# Shaping a minibinder for ribonuclease VapC

The target is ribonuclease VapC from Alphaproteobacteria, a member of a family of RNA-cleaving enzymes known from bacterial toxin-antitoxin systems.

Target sequence: MAGALLDTHALYWAVSGESRLSSQAVTVFGQSQTDGRLFISPISAWEMSLAAQKRVNALNFGNLSLEEWFSRARKQILFRPLPITQRIAIEAATVAKDTGHRDPADCYMIATARVRKIPVITRDAVILKIAASGYVSAIAC

Starting binder, 72 residues: MSKKEKLLELLKELAEELKDDKEMKKIIKYAMIAVEKGNYYIAAIFIKHIESKDNKKAKKIVKKIEKVLKEE

Predicted complex (target, then binder):
């Protein structure tokens, strides 16, 4: 499998160091970086922006704006964004139908992974359960 | 010696010390690649995930690497 997609929390943890990643996730992370195929989705910027708007913000960006945080994060861990194409958007709607899981961010994340044929690095129990059936490839972090 | 050269020597020592740990060999390899490219932030990520268990010599090498990574 060529490359890997970080979900939003995995991205945050990789950059911040606030939580250890599993050994399996670190190995996949390292191979993907070496190959220039460590990816994120623009949906993560949307999710983090929504989280930053809450009065009780669970994420810590230090003194950086979110745009500055993403710019620094890209330099630090060398990820590449994968655009949301028409194909991925259509697939996200199919994911919602196929799985019954209607969280838009998760559907787009799963759709991106399916279209690009790469695993999602995630700790989300719902995504991991969907992956257990073979619907999408996932690496527990 | 340069920071890059110091780190690569220490990582080679660490790899030899942990040569029987297949998973740690991979992590050390990725740290070495990151150092060769001058990406010390990525190297530090990999070093934080090195598990030395009861190997006191490996633990000492990891501490030396962490110290060199903080230089400059």
């Amino acid at each position: 499998m060529a490359g890997a997609l970080l979900d939003t929390h995995a991205l945050y943890w990789a950059v911040s160091g606030e939580s250890r990643l599993s050994s399996q996730a670190v190995t996949v992370f390292g191979q993907s970086q070496t190959d220039g195929r460590l990816f994120i989705s623009p949906i993560s910027a949307w999710e983090m922006s929504l989280a930053a708007q809450k009065r009780v913000n669970a994420l810590n960006f230090g003194n950086l704006s979110l745009e500055e945080w993403f710019s620094r994060a890209r330099k630090q861990i060398l990820f590449r964004p994968l655009p949301i194409t028409q194909r991925i958007a259509i697939e996200a709607a199919t994911v919602a139908k196929d799985t019954g899981h209607r969280d838009p961010a998760d559907c787009y994340m799963i759709a991106t992974a399916r279209v690009r044929k790469i695993p999602v690095i995630t700790r989300d129990a719902v995504i991991l359960k969907i992956a257990a059936s073979g619907y999408v490839s996932a690496i527990a972090c | 010696m340069s920071k890059k050269e110091k780190l690569l020597e220490l990582l080679k020592e660490l790899a030899e010390e942990l040569k029987d740990d297949k998973e740690m060999k991979k992590i050390i390899k990725y740290a070495m690649i990151a150092v060769e490219k001058g990406n010390y932030y990525i190297a530090a990520i990999f070093i934080k995930h090195i598990e030395s268990k009861d190997n006191k010599k490996a633990k000492k090498i990891v501490k030396k690497i962490e110290k060199v990574l903080k230089e400059e």

The site on VapC is mostly helical. It includes a stretch from Ser23 to Thr34, along with Ala14, Val15, Gln76 and Ile77, while loops supply Gly17, Arg20, Leu21 and Leu78.

Nothing here is measured at the bench: the structures and the effects on binding are all a model's predictions. Each round changes the best design so far and is compared with it. The starting design has no reliably modelled position on VapC.

## The binder's second and third helices

Problem 1: What does Y30H, a smaller ring in binder helix 2, do?

Solution: Predicted binding is about the same. Neither version settles into a clear position, so there are no contacts to compare, and the starting design stays.

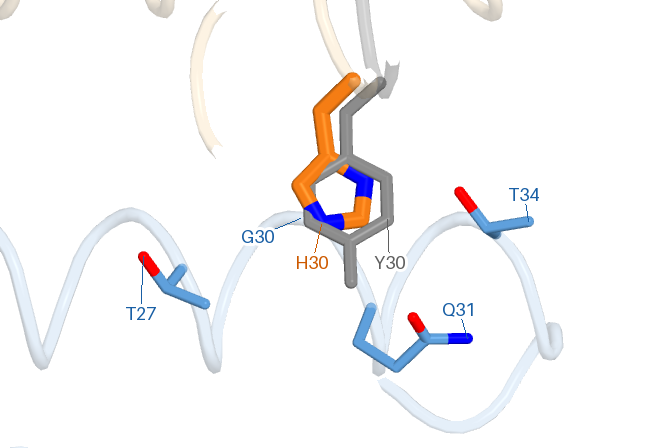
Y30H with target Thr27, Gly30, Gln31 and Thr34, showing the old side chain in gray, the new one in orange and target residues in blue. In every panel, a dashed line is a polar contact in that particular model; the text counts only contacts that most of the models share.

Problem 2: How does E23A in helix 2 fare alongside I42H in helix 3?

Solution: The predicted effect is negative. One change removes a charge and the other adds a polar ring, but without a trustworthy complex, contacts cannot explain the loss.

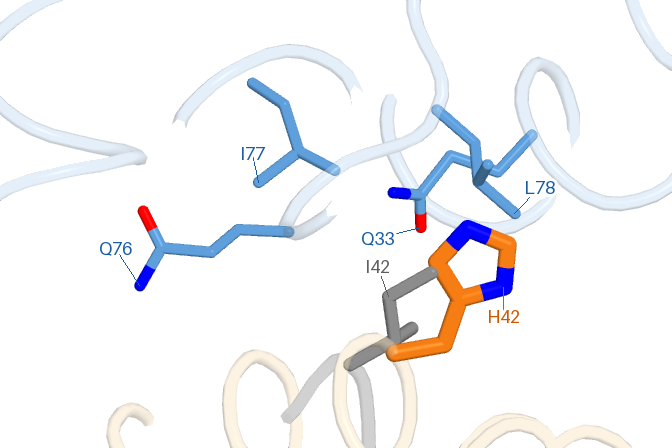
I42H with target Gln33, Gln76, Ile77 and Leu78.

Problem 3: What if Y41A in helix 3 and E51S in a loop shorten both side chains?

Solution: This is expected to be a weaker binder. A ring and a charge disappear together, and the binder's placement remains too uncertain to say which matters.

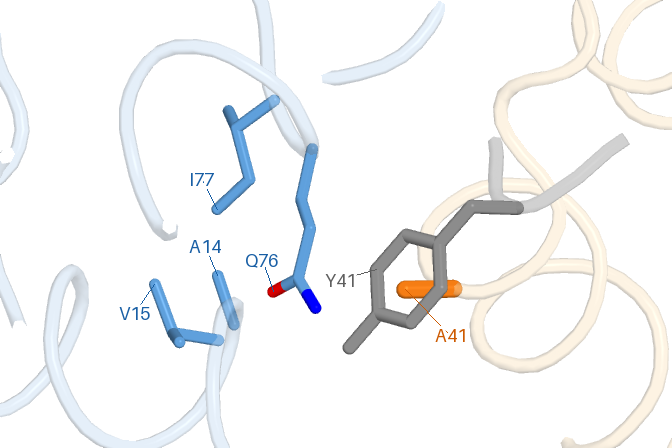
Y41A with target Ala14, Val15, Gln76 and Ile77.

Problem 4: What about Y30D in helix 2?

Solution: It is predicted to weaken binding, again with no dependable contacts to examine. Histidine is tolerated here, so aspartate's charge or poor fit in helices may be responsible.

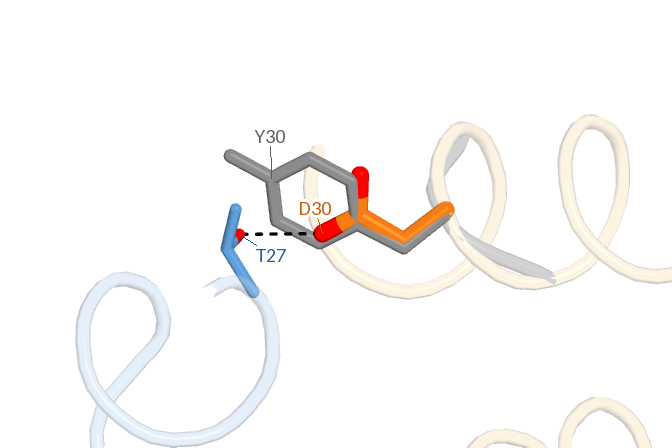
Y30D with target Thr27, the old binder superimposed on the new pose.

## Along helix 3

Problem 5: What happens when Y41F removes a hydroxyl from helix 3?

Solution: The result is expected to be a far stronger binder, and it becomes the best design so far. The previously uncertain complex is now well defined, with binder Phe41 against target Val15, Gln76 and Ile77. This largely hydrophobic patch probably prefers a plain ring, since burying a hydroxyl means stripping away its water.

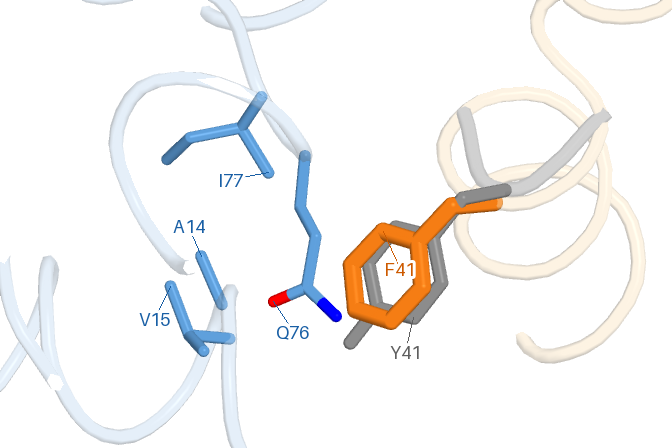
Y41F with target Ala14, Val15, Gln76 and Ile77.

Problem 6: How does the design respond to K26G in helix 2 plus F46R in helix 3?

Solution: The predicted effect is strongly negative. Beforehand, binder Lys26 touches target Thr27, and binder Phe46 covers target Val26, Phe29 and Gly30. Afterward, the model cannot place the binder reliably. Glycine may loosen the helix, arginine may bring charge onto a greasy surface, or both.

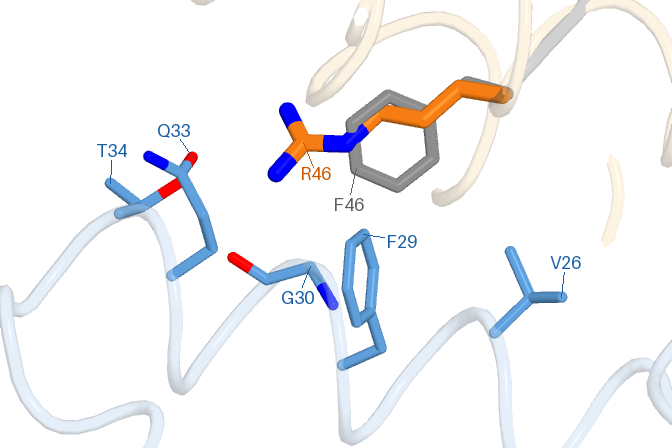
F46R with target Val26, Phe29 and Gly30, the variant superimposed on the earlier design's pose.

Problem 7: What does trimming one carbon with I42V do?

Solution: It is predicted to weaken binding. Binder Ile42 reaches target Gln33, Gln76, Ile77 and Leu78, whereas valine keeps only Gln33 and Ile77. The shorter reach plausibly explains the cost.

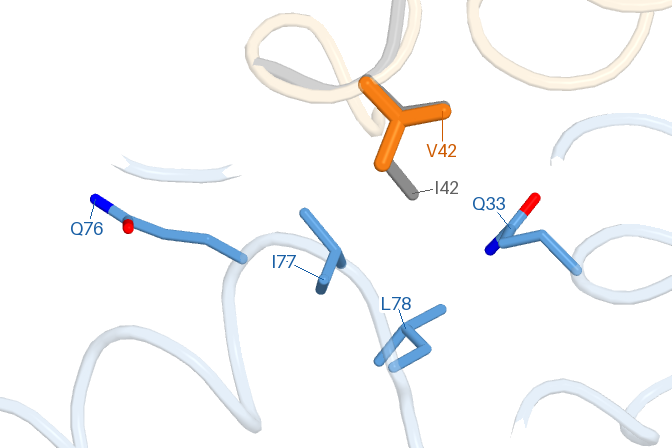
I42V with target Gln33, Gln76, Ile77 and Leu78.

Problem 8: What if F41Y and I42T put hydroxyls on neighboring positions?

Solution: This is expected to be a much weaker binder. Binder Tyr41 hydrogen-bonds to the backbone of target Val15, and binder Thr42 to target Gln33 and the Gln76 backbone. However, their packing against target Val15, Ile77 and Leu78 is gone. The new bonds apparently fail to repay that loss, perhaps because water already satisfies these polar groups.

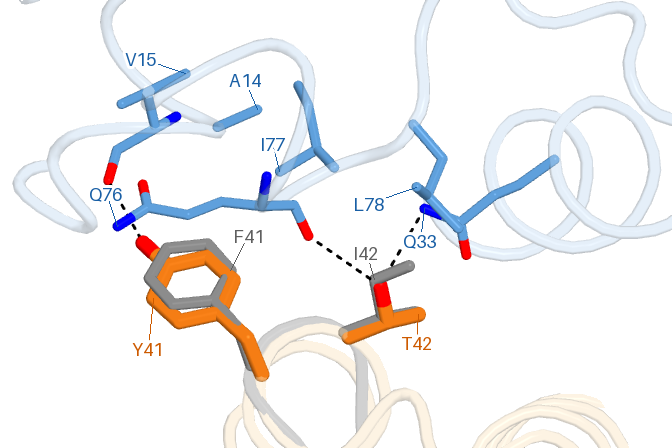
F41Y and I42T with target Val15, Gln33, Gln76, Ile77 and Leu78.

Problem 9: What comes of F46H with H49E, farther along helix 3?

Solution: Predicted binding falls sharply, and the complex loses its definition. Binder Phe46 had covered target Val26, Phe29 and Gly30. Binder His49 had rested on target Arg20, Leu21 and Val26, hydrogen-bonding to Arg20 and Leu21. Added polarity at either position could disrupt this fit.

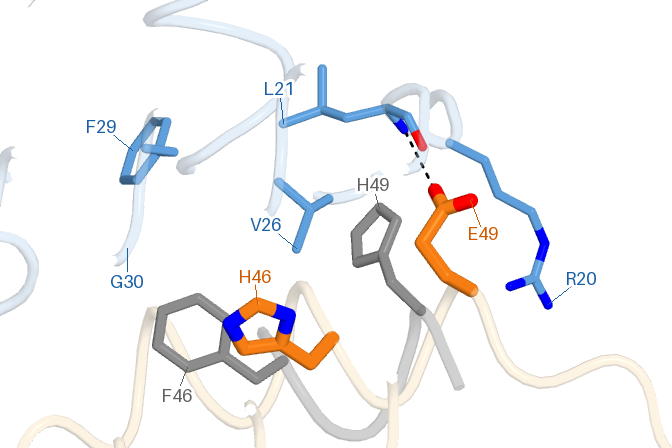
F46H and H49E with target Arg20, Leu21, Val26, Phe29 and Gly30.

Problem 10: How does I42V behave when paired with F46L?

Solution: The pair is predicted to strengthen binding greatly, and both changes join Y41F in the best design so far. Binder Val42 again keeps only target Gln33 and Ile77. Binder Leu46 retains target Phe29 but gives up Val26 and Gly30, and binder Glu51 loses its salt bridge to target Arg20.

These contacts do not explain the gain. Because I42V alone is unfavorable in round 7, F46L makes the difference, at least alongside Val42. Leucine may simply fit more comfortably than a rigid ring.

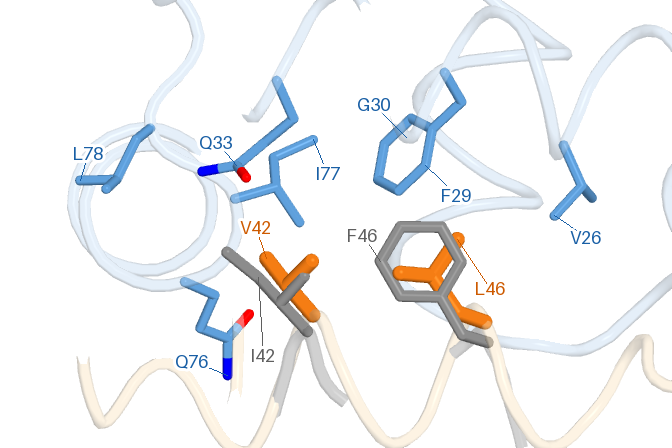
I42V and F46L with target Val26, Phe29, Gln33 and Ile77.

## The hydrophobic patches and the target's Arg20 loop

Problem 11: What follows from E23Y in helix 2 and F41T in helix 3?

Solution: The predicted effect is large and negative. Binder Tyr23 bonds to the backbone of target Ser23, replacing glutamate's hydrogen bond to target Thr27, and binder Glu51 loses its bond to Ser23. Binder Thr41 touches target Gln76 but misses Val15 and Ile77. Losing the phenyl ring is a likely cause, though this round cannot isolate it.

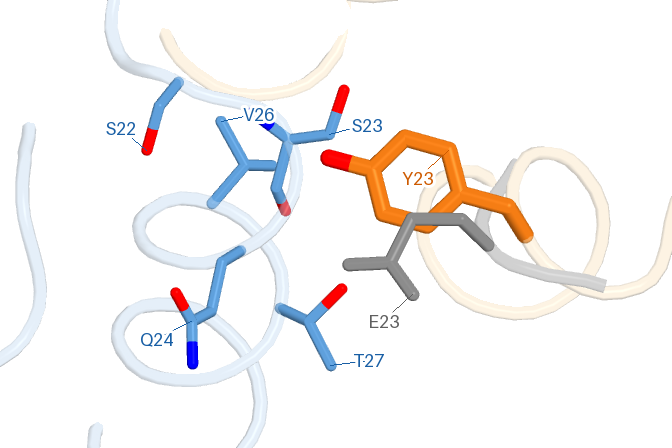
E23Y with target Ser23, Val26 and Thr27.

Problem 12: How do F41L and H49N affect the design?

Solution: Together they are predicted to weaken binding substantially. Binder Leu41 loses target Val15, while binder Asn49 loses the hydrogen bond to target Arg20 and the packing against Leu21. New contacts from binder Asn39 and Ile45 evidently do not compensate. Either ring may fill its space better than its replacement.

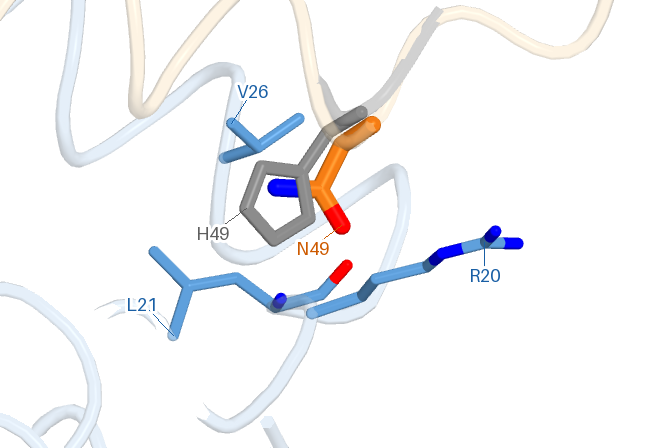
H49N with target Arg20, Leu21 and Val26.

Problem 13: What does L46E do by itself?

Solution: The variant is expected to be a far weaker binder. Binder Leu46 lies against target Phe29, but with glutamate no clear binding arrangement emerges. This single change suggests that charge is costly here, consistent with the arginine variant in round 6.

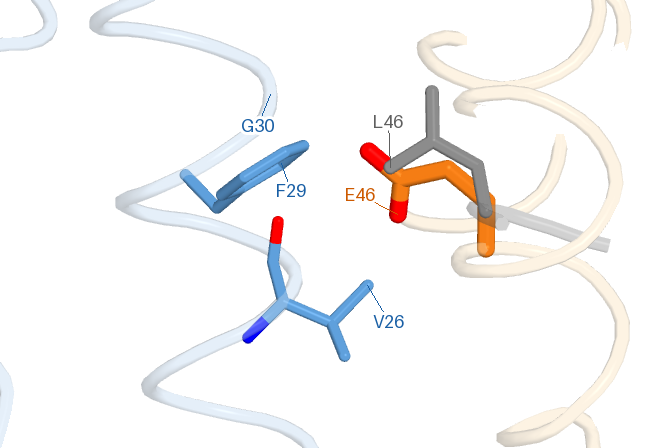
L46E with target Val26, Phe29 and Gly30.

Problem 14: What about L46I, an isomer swap, with the larger ring of H49Y?

Solution: Predicted binding is much weaker. Binder Ile46 meets target Val26 instead of Phe29. Binder Tyr49 gains a hydrogen bond to target Ser23 but drops those to Arg20 and Leu21, and binder Lys48 also loses its bond to Arg20. Altered branching or a looser hold on the loop could outweigh the contacts gained elsewhere.

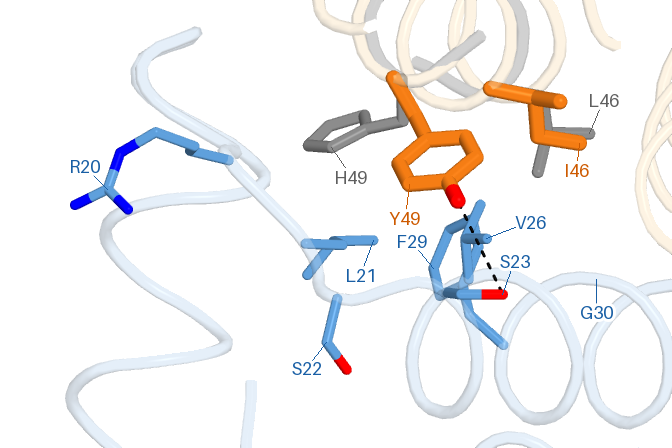
L46I and H49Y with target Arg20, Leu21, Ser23, Val26 and Phe29.

## Helix 2 and the target's Thr27 and Thr34

Problem 15: What happens with L7A in helix 1 and the charge reversal K26E in helix 2?

Solution: The predicted effect is neutral, and neither change is kept. Binder position 7 has no lasting contact with VapC in either form. Binder Glu26 touches target Thr27 just as lysine does, suggesting that this contact depends little on charge.

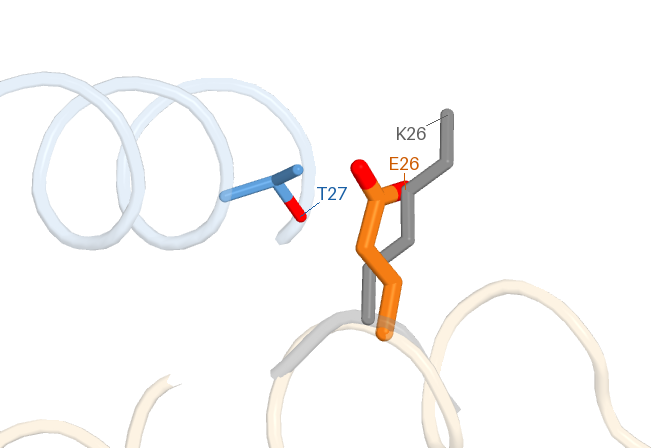
K26E with target Thr27.

Problem 16: How do K37R in helix 2 and K53V in a loop fare?

Solution: Predicted binding is essentially unchanged, so the best design so far stands. Binder Lys37 only grazes target Thr34, whereas arginine rests against it and bonds to its backbone. Binder position 53 makes no sustained contact either way. Meanwhile, binder His49 trades some contact with target Arg20 and Leu21 for Ser23, and binder Glu51 loses its Ser23 bond. Gains and losses may cancel.

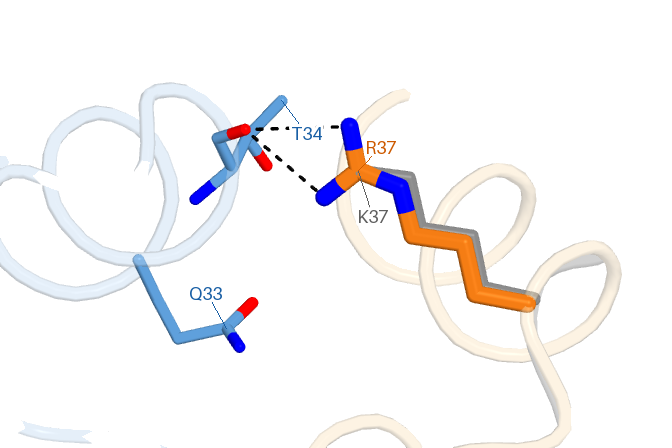
K37R with target Gln33 and Thr34.

## The whole interface

The best design overall comes from round 10 and carries Y41F, I42V and F46L. It is expected to be a far stronger binder than the start, and its interface is modelled with confidence.

Final sequence: MSKKEKLLELLKELAEELKDDKEMKKIIKYAMIAVEKGNYFVAAILIKHIESKDNKKAKKIVKKIEKVLKEE

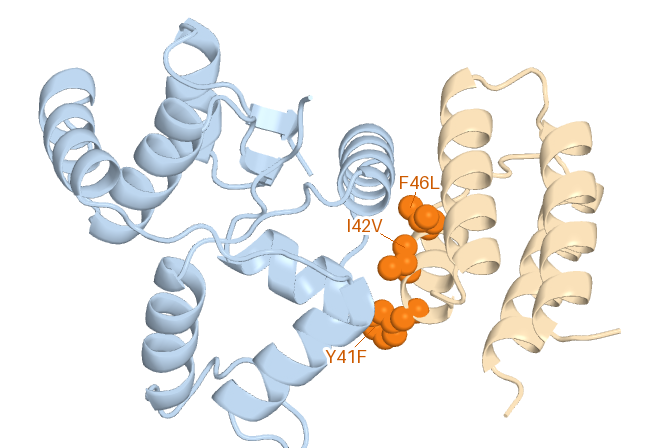
The final complex, with VapC in pale blue, the binder in pale orange and the side chains changed by Y41F, I42V and F46L as orange spheres.

The predictions favor a well-fitted hydrophobic face on binder helix 3. That means Phe41 against target Val15, Gln76 and Ile77, with binder Ile45 and Leu46 against target Phe29. Binder Val42 meets target Gln33 and Ile77, but is favored only in combination with Leu46.

Polar contacts surround this face. Binder Lys48 and His49 hold the target loop at Gly17, Arg20 and Leu21, while binder Glu23 and Glu51 bond to target Thr27 and Ser23, respectively. His49 looks worth keeping, although every replacement for it comes with another change. Binder positions 26 and 37 appear to accept other long, charged side chains.

The predictions argue against a hydroxyl or a smaller side chain at binder position 41, and against polar or charged groups at 42 and 46. The clearest cases are Tyr41 and Glu46, as the others rest on paired changes. On this surface, the model favors preserving hydrophobic fit over trading it for hydrogen bonds.